# Antibody Fv variants against an iron-dependent repressor

The target is the iron-dependent repressor from Thermoplasmatales.

Target sequence: MEITKKERDCIVKIKELSGSFPPRLSDLAVGLNIKPPTAIELLERLERKGLIKKEHGMIILTDNGNNEYSKIMLAHRTYETLLSMSGVSAEDACLQAEKIDYLMEPESMRHVLKSLGSPEKCPHGKPIPKE

Starting Fv: VH: EVQLVQSGAEVKKPGESLKISCKGSGYTFTSNGIGWVRQMPGKGLEWMGMISPKLGKTYYSEKFKVQVTISADKSISTAYLQWSSLKASDTAMYYCARTADVGAPTLDYWGQGTLVTVSS VL: DIVMTQTPLSLSVTPGQPASISCRSSQSLDNKWLPNALHWYLQKPGQSPQLLIYEISNRFSGVPDRFSGSGSGTDFTLKISRVEAEDVGVYYCMQSNDFPYTFGQGTKVEIK

This is the structural model for those sequences.
Amino acid sequence: MEITKKERDCIVKIKELSGSFPPRLSDLAVGLNIKPPTAIELLERLERKGLIKKEHGMIILTDNGNNEYSKIMLAHRTYETLLSMSGVSAEDACLQAEKIDYLMEPESMRHVLKSLGSPEKCPHGKPIPKE
Amino acid sequence: EVQLVQSGAEVKKPGESLKISCKGSGYTFTSNGIGWVRQMPGKGLEWMGMISPKLGKTYYSEKFKVQVTISADKSISTAYLQWSSLKASDTAMYYCARTADVGAPTLDYWGQGTLVTVSS
Amino acid sequence: DIVMTQTPLSLSVTPGQPASISCRSSQSLDNKWLPNALHWYLQKPGQSPQLLIYEISNRFSGVPDRFSGSGSGTDFTLKISRVEAEDVGVYYCMQSNDFPYTFGQGTKVEIK
């Protein structure tokens, strides 16, 4: 599934905001630092792609949306790990990974992860998704 | 019971700094946003912005964006509204309010207000 | 910014009689993702505002059933079926469809 950087940021933010309850639109708008109409435009695009749905005023990742999130995190955390092992600070590695993680093909990233020794966690201690 | 308790009234001179507080209790502080609302003497209500204490992220109404700083300390369940240099035009009543999110955002519980008077 | 316009700005009511307050938005508040983002508040003399009606028509906890809200699109109404002395104060509508959230200018309700 091809997504834009803004769509990638939205998917990740929905997941990050989902604690005991999924986020509402206002939570997402504040979290992304955008106005509600801009957030609505992103949500409409993600809904057309089958990645989110609305239930009881909450924004929920669908099964496909959670799968996209896992693919993004696999790429993000694998590339972070590569950069960190190459001497890049964890902070800079995270910033670089954000720019390209949604563009990376998951199967290729699994090969990279294997070449890194199949670490279970990224430099920030977050689990690297398995498939 | 949900309560928002604000710091007491302030009398200040132009150019002085000020930080007023809003302490939430009776709910999980990080589960809801906190908005700030200004009421100038004899006037209506103006929404200034809000903070997500969970995220530490703030959205400002453009009118207030450079005038104030909104912040929170979730370890003590407190939100803040702060001026680095007060002006006489900042004289107003300031309310904090919890943003409910069971549907469209609304301001369901309000603090008692903090009167800020700025005069030479 | 979405401008909220209330009419009337002042209302003097005989106890026990109905009252009606209109609120109009400068653009439609109809929205699939943020439906019914129109709310009503009462600020009694010397007090903080308090929520009366949320999402157009839902009474907040403890609000008497003589208060009701209705409307859609750009036109919204708060009704009080029988005004009582405790209903005195300034009523505000507020939209939360877009930042900044905006209030109407207020309607002062007094008892004759």

Every structure and outcome here is a computed prediction, and none comes from an experiment.

## Step 1: glutamate in place of LC Trp33

Trp33 sits in CDR-L1 of the binder's light chain (LC; the heavy chain is HC, and each is numbered sequentially). It lies against target Ile40, Leu43, Glu44, Glu47, Ile52 and Lys54.

With glutamate there, the Fv is predicted to bind more weakly, so the starting design remains the incumbent, the best so far. No reliable pose emerges. The substitution probably uncovers a hydrophobic patch while bringing negative charge near two target glutamates.

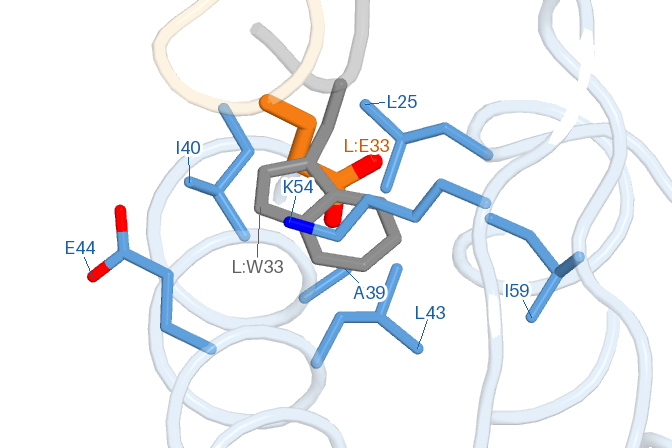
Glutamate in place of LC Trp33 near target Ile40, Leu43 and Glu44, with the old side chain gray, the new one orange and target residues blue. Dashes in these pictures mark polar contacts in a single prediction; the description keeps to bonds found in a majority of the models.

## Step 2: tyrosine in place of LC Leu34, isoleucine in place of LC Asp98

LC Leu34, in CDR-L1, touches target Leu25, while LC Asp98, in CDR-L3, rests on target Pro37.

The pair is inferior by the score and is dropped. The variant cannot be placed on the target with confidence, and this step alone cannot say which substitution is responsible.

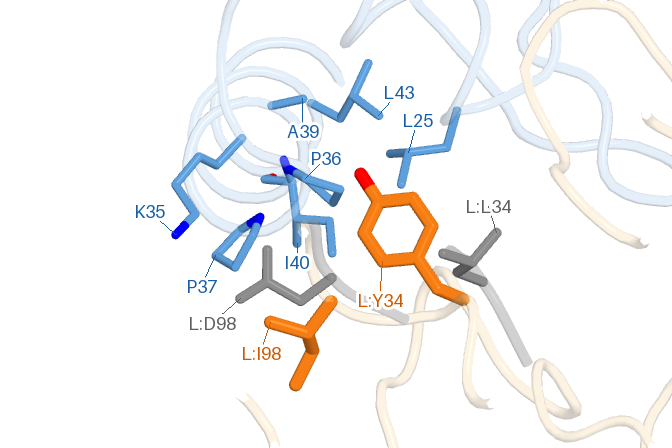
Tyrosine in place of LC Leu34 and isoleucine in place of LC Asp98, overlaid on the incumbent's pose near target Leu25 and Pro37.

## Step 3: methionine in place of HC Leu55

HC Leu55, in CDR-H2, contacts target Leu17.

Predicted binding is about the same, and leucine stays. Methionine keeps the Leu17 contact and also reaches target Asp27, Val30 and Gly31. The cost of ordering a more flexible side chain may offset the added reach.

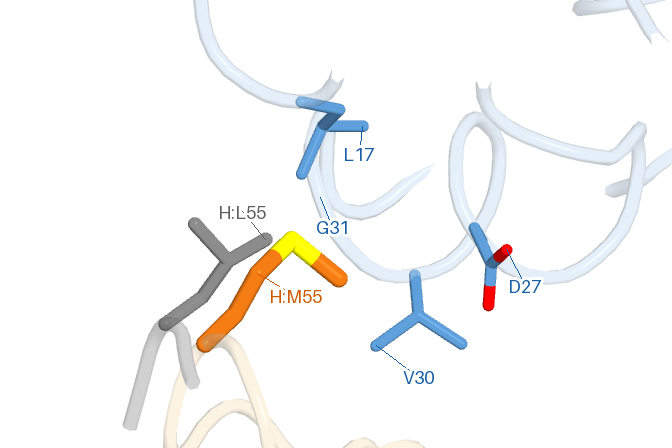
Methionine in place of HC Leu55, with target Leu17, Asp27, Val30 and Gly31.

## Step 4: tyrosine in place of LC Phe99

The ring of LC Phe99, in CDR-L3, sits against target Ala29, Val30 and Pro36.

By the score, the variant is level with the incumbent, which is retained. Tyrosine touches target Lys35 and Pro36 and hydrogen-bonds to Lys35 through a backbone group, but leaves Ala29 and Val30. Elsewhere, LC Asn31 meets target Ile40, and HC Lys54 loses its hydrogen bond to the backbone of target Leu17. The gains and losses seem to cancel.

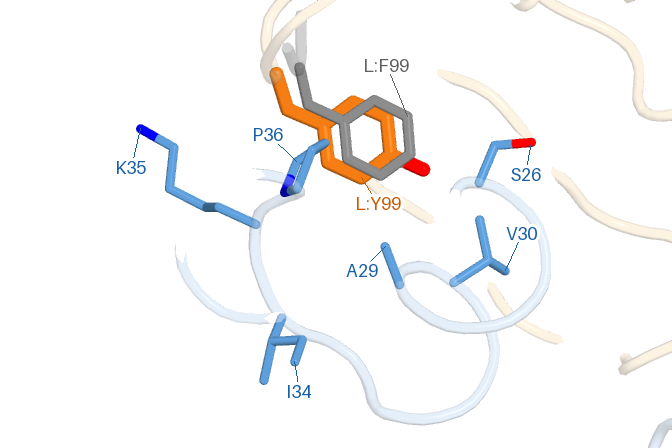
Tyrosine in place of LC Phe99, beside target Ala29, Val30, Lys35 and Pro36.

## Step 5: phenylalanine in place of HC Ser52

HC Ser52, in CDR-H2, only grazes target Val30.

This variant is predicted to bind more weakly and is set aside. It has no trustworthy pose to inspect, but a plausible reason is that a phenyl ring cannot fit where serine does.

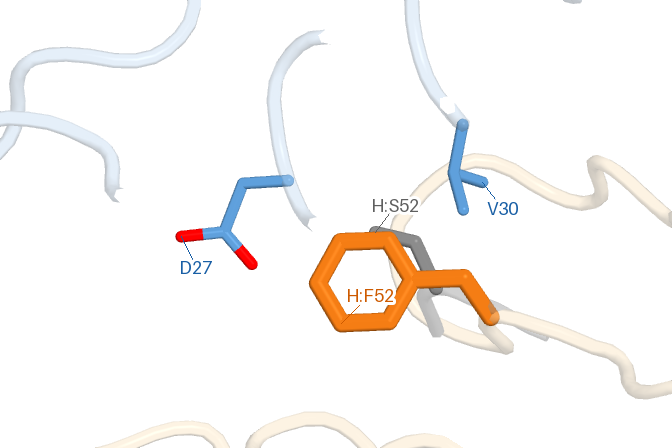
Phenylalanine in place of HC Ser52, near target Asp27 and Val30.

## Step 6: tyrosine in place of HC Lys57

Also in CDR-H2, HC Lys57 makes marginal contact with target Val30 and Gly31.

The tyrosine variant is predicted to bind far more tightly and becomes the incumbent. The new residue lies against target Lys13, Glu16, Leu17, Val30 and Gly31, with hydrogen bonds to Lys13 and Glu16. A ring tipped with a hydroxyl probably suits this mix of hydrophobic and charged surface.

Other contacts appear too: HC Ser31 with target Phe21, HC Leu55 with target Glu16, and HC Tyr59 with target Val30. HC Asp101 no longer sits close to the like charge of target Asp27, which may also help.

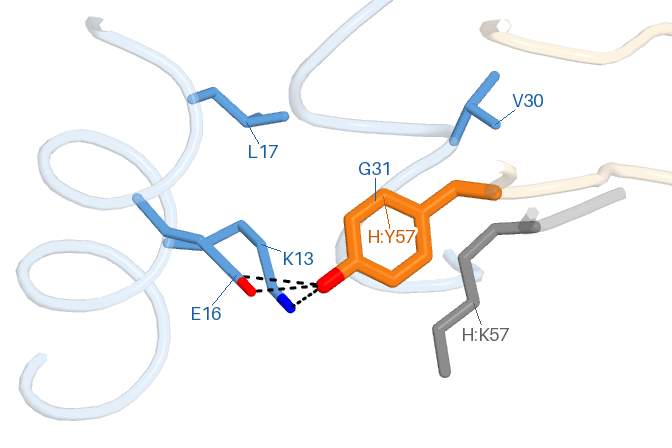
Tyrosine in place of HC Lys57, among target Lys13, Glu16, Leu17, Val30 and Gly31.

## Step 7: lysine in place of LC Trp33

In the new incumbent, LC Trp33 covers target Ile40, Leu43, Glu44, Glu47 and Lys54.

Lysine is far inferior by the score, so tryptophan stays. The model finds no convincing pose. A positive charge might look attractive beside two glutamates, but both charges have now fared poorly here, suggesting that the broad indole surface is what matters.

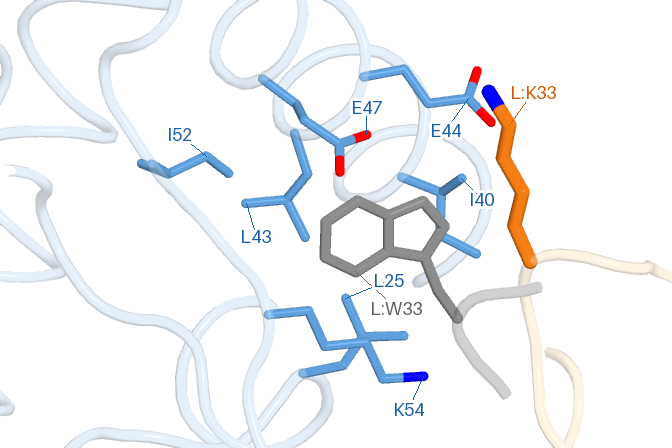
Lysine in place of LC Trp33, overlaid on the incumbent's pose near target Leu43, Glu44 and Glu47.

## Step 8: glycine in place of HC Val102

HC Val102, in CDR-H3, just brushes target Arg24.

The result is superior by the score, and glycine is carried forward alongside HC Tyr57. Glycine makes no persistent target contact in this model. LC Trp33 picks up target Leu25, while HC Tyr57 stops packing against target Glu16. These shifts do not clearly explain the gain; glycine may let the loop adopt a less strained shape.

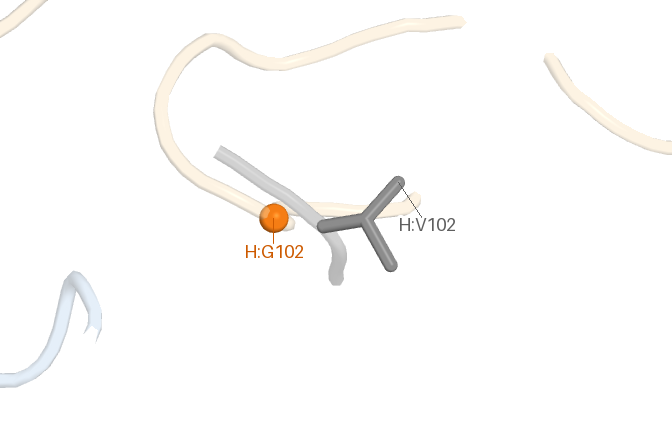
Glycine in place of HC Val102, with no target residue near enough to draw.

## Step 9: lysine in place of HC Tyr57

This substitution restores the starting residue. HC Tyr57 currently hydrogen-bonds to target Lys13 and Glu16 and leans on Lys13, Leu17, Val30 and Gly31.

The reverted Fv is predicted to bind more weakly, and tyrosine is kept. Lysine scarcely reaches target Val30. HC Tyr59 loses Val30, and LC Trp33 loses target Ile59 and a backbone hydrogen bond with target Lys54, although HC Leu55 gains target Leu17. As in step 6, the ring appears to support the wider interface.

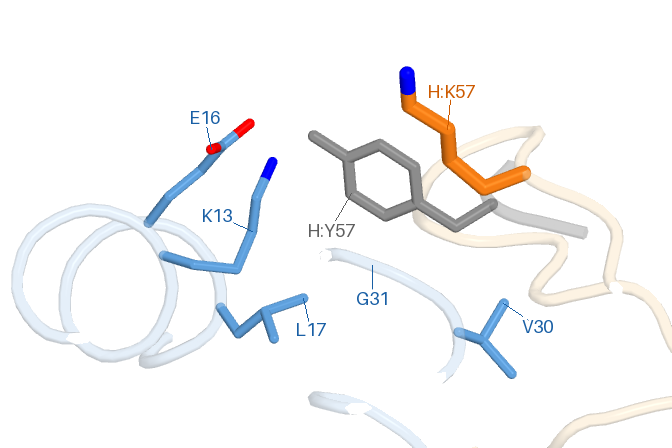
Lysine in place of HC Tyr57, with target Lys13, Glu16, Leu17 and Val30.

## Step 10: tyrosine in place of LC Leu34

One substitution from step 2 now comes alone, at the leucine that touches target Leu25.

It is inferior by the score, leaving the incumbent unchanged. Tyrosine keeps Leu25 and hydrogen-bonds to the backbone of target Ser26, while HC Ser52 bonds to target Asp27 and HC Leu55 meets target Leu17. However, LC Lys32 loses its backbone hydrogen bond with target Lys54, and LC Trp33 leaves target Glu44 and Glu47. The larger ring probably disturbs its CDR-L1 neighbors at a cost the new bonds cannot repay.

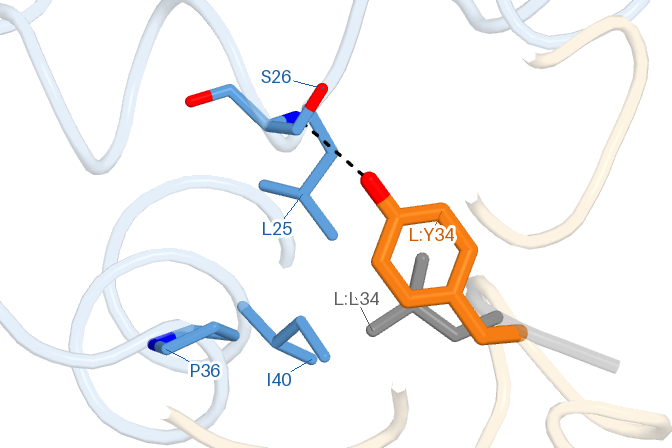
Tyrosine in place of LC Leu34, beside target Leu25, Ser26, Pro36 and Ile40.

## Step 11: tryptophan in place of HC Ser31, methionine in place of LC Leu34

HC Ser31, in CDR-H1, touches target Phe21, and LC Leu34 rests on target Leu25.

The score hardly moves, and neither substitution is adopted. Both new residues keep those partners, and HC Trp31 adds a backbone hydrogen bond with target Arg24. HC Lys54 engages target Phe21, and HC Leu55 meets target Leu17. Against that, LC Lys32 loses its bond with target Lys54, and LC Trp33 loses target Leu25. The substitutions could each be neutral or could offset one another.

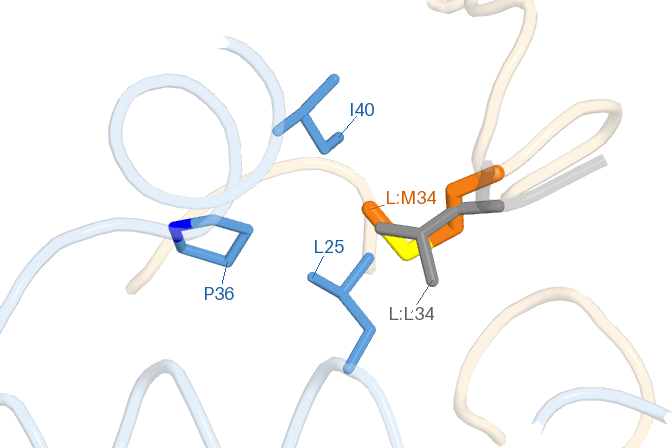
Methionine in place of LC Leu34, near target Leu25, Pro36 and Ile40.

## Step 12: isoleucine in place of LC Asp98

The other substitution from step 2 replaces the aspartate lying against target Pro37.

On its own it gives an Fv predicted to bind far more weakly, so aspartate stays. No dependable pose is found, and the proline contact does not explain so large a loss. Aspartate may support the loop's shape or complement nearby target Lys35.

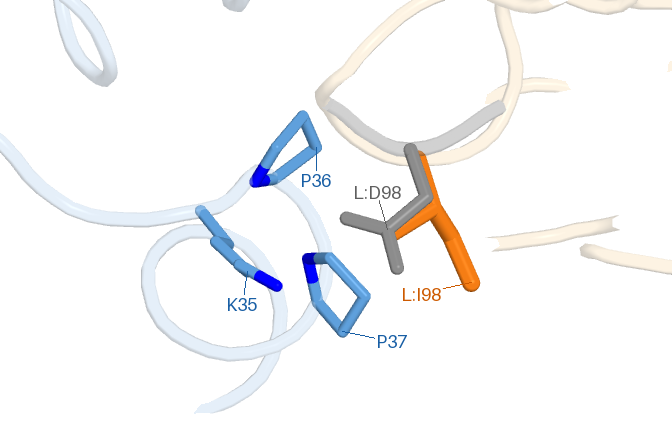
Isoleucine in place of LC Asp98, overlaid on the incumbent's pose near target Lys35, Pro36 and Pro37.

## Step 13: glutamine in place of LC Pro35, leucine in place of LC Asp98

LC Pro35, in CDR-L1, only skims target Lys54, while LC Asp98 contacts target Pro37.

Far inferior by the score, this pair is also discarded. Its pose is uncertain. The loss fits a dislike of hydrophobic residues at LC position 98, but removing proline could also loosen CDR-L1, and the effects cannot be separated.

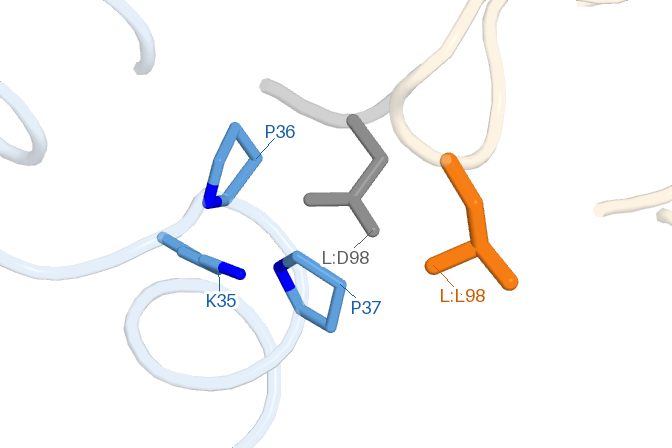
Leucine in place of LC Asp98, with target Lys35, Pro36 and Pro37.

## Step 14: tyrosine in place of LC Asn97, tryptophan in place of LC Phe99

In CDR-L3, LC Asn97 lightly touches target Pro36 and Pro37, and LC Phe99 covers target Ala29, Val30 and Pro36.

With both substitutions, the Fv is predicted to bind more tightly and takes over as incumbent. LC Tyr97 reaches target Ile40. LC Trp99 keeps phenylalanine's partners and adds target Ile34 and Lys35, with a backbone hydrogen bond to the latter.

Elsewhere, HC Pro105 gains target Ser26, LC Asn31 gains target Ile40, and LC Trp33 gains target Lys53. HC Met50 loses target Val30, and HC Tyr57 loses target Lys13. Broader aromatic coverage probably explains the improvement, though neither substitution can be credited alone.

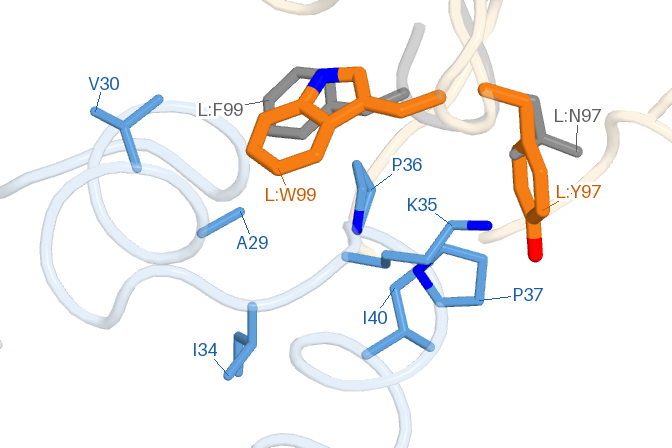
Tyrosine in place of LC Asn97 and tryptophan in place of LC Phe99, with target Val30, Ile34, Lys35, Pro36 and Ile40.

## The best design and what the target favors

The top-ranked variant carries HC Tyr57, HC Gly102, LC Tyr97 and LC Trp99. It is predicted to bind far more tightly than the start, and its interface is modelled with moderate confidence.

Final Fv: VH: EVQLVQSGAEVKKPGESLKISCKGSGYTFTSNGIGWVRQMPGKGLEWMGMISPKLGYTYYSEKFKVQVTISADKSISTAYLQWSSLKASDTAMYYCARTADGGAPTLDYWGQGTLVTVSS VL: DIVMTQTPLSLSVTPGQPASISCRSSQSLDNKWLPNALHWYLQKPGQSPQLLIYEISNRFSGVPDRFSGSGSGTDFTLKISRVEAEDVGVYYCMQSYDWPYTFGQGTKVEIK

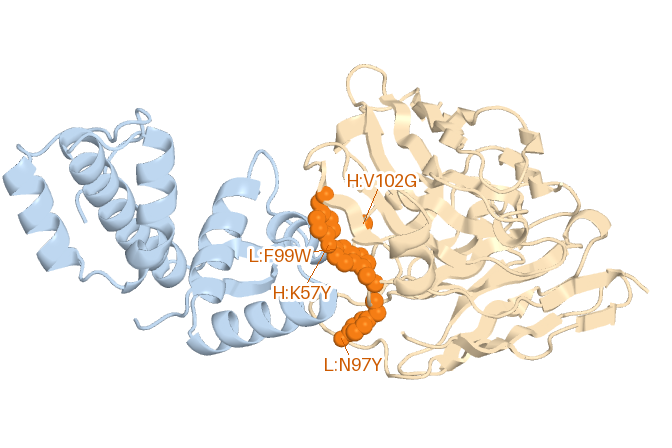
The whole final complex, with the target pale blue, the binder pale orange and side chains that differ from the start as orange spheres.

The predictions favor aromatic side chains at specific sites. LC position 33 prefers tryptophan over either charge, covering target Leu43, Glu47, Ile52 to Lys54 and Ile59. HC position 57 prefers tyrosine to lysine, although only its contact with target Val30 persists in the final model. LC Tyr97 and Trp99 are favored as a pair, spanning target Ala29, Val30, Ile34 to Pro36 and Ile40.

Around these, the models favor leucine at LC position 34 against target Leu25, and aspartate at LC position 98 against target Pro37. LC Lys32 retains a salt bridge with target Glu47. Glycine suits HC position 102, where it ends up making a backbone hydrogen bond with target Arg24, while HC Asp101 engages target Arg24 and Ser26.

The predictions argue against bulky rings at HC position 52 and LC position 34, and against isoleucine, and perhaps leucine, at LC position 98. Extra contacts alone do not ensure tighter predicted binding, particularly when they come at the expense of those CDR-L1 already makes.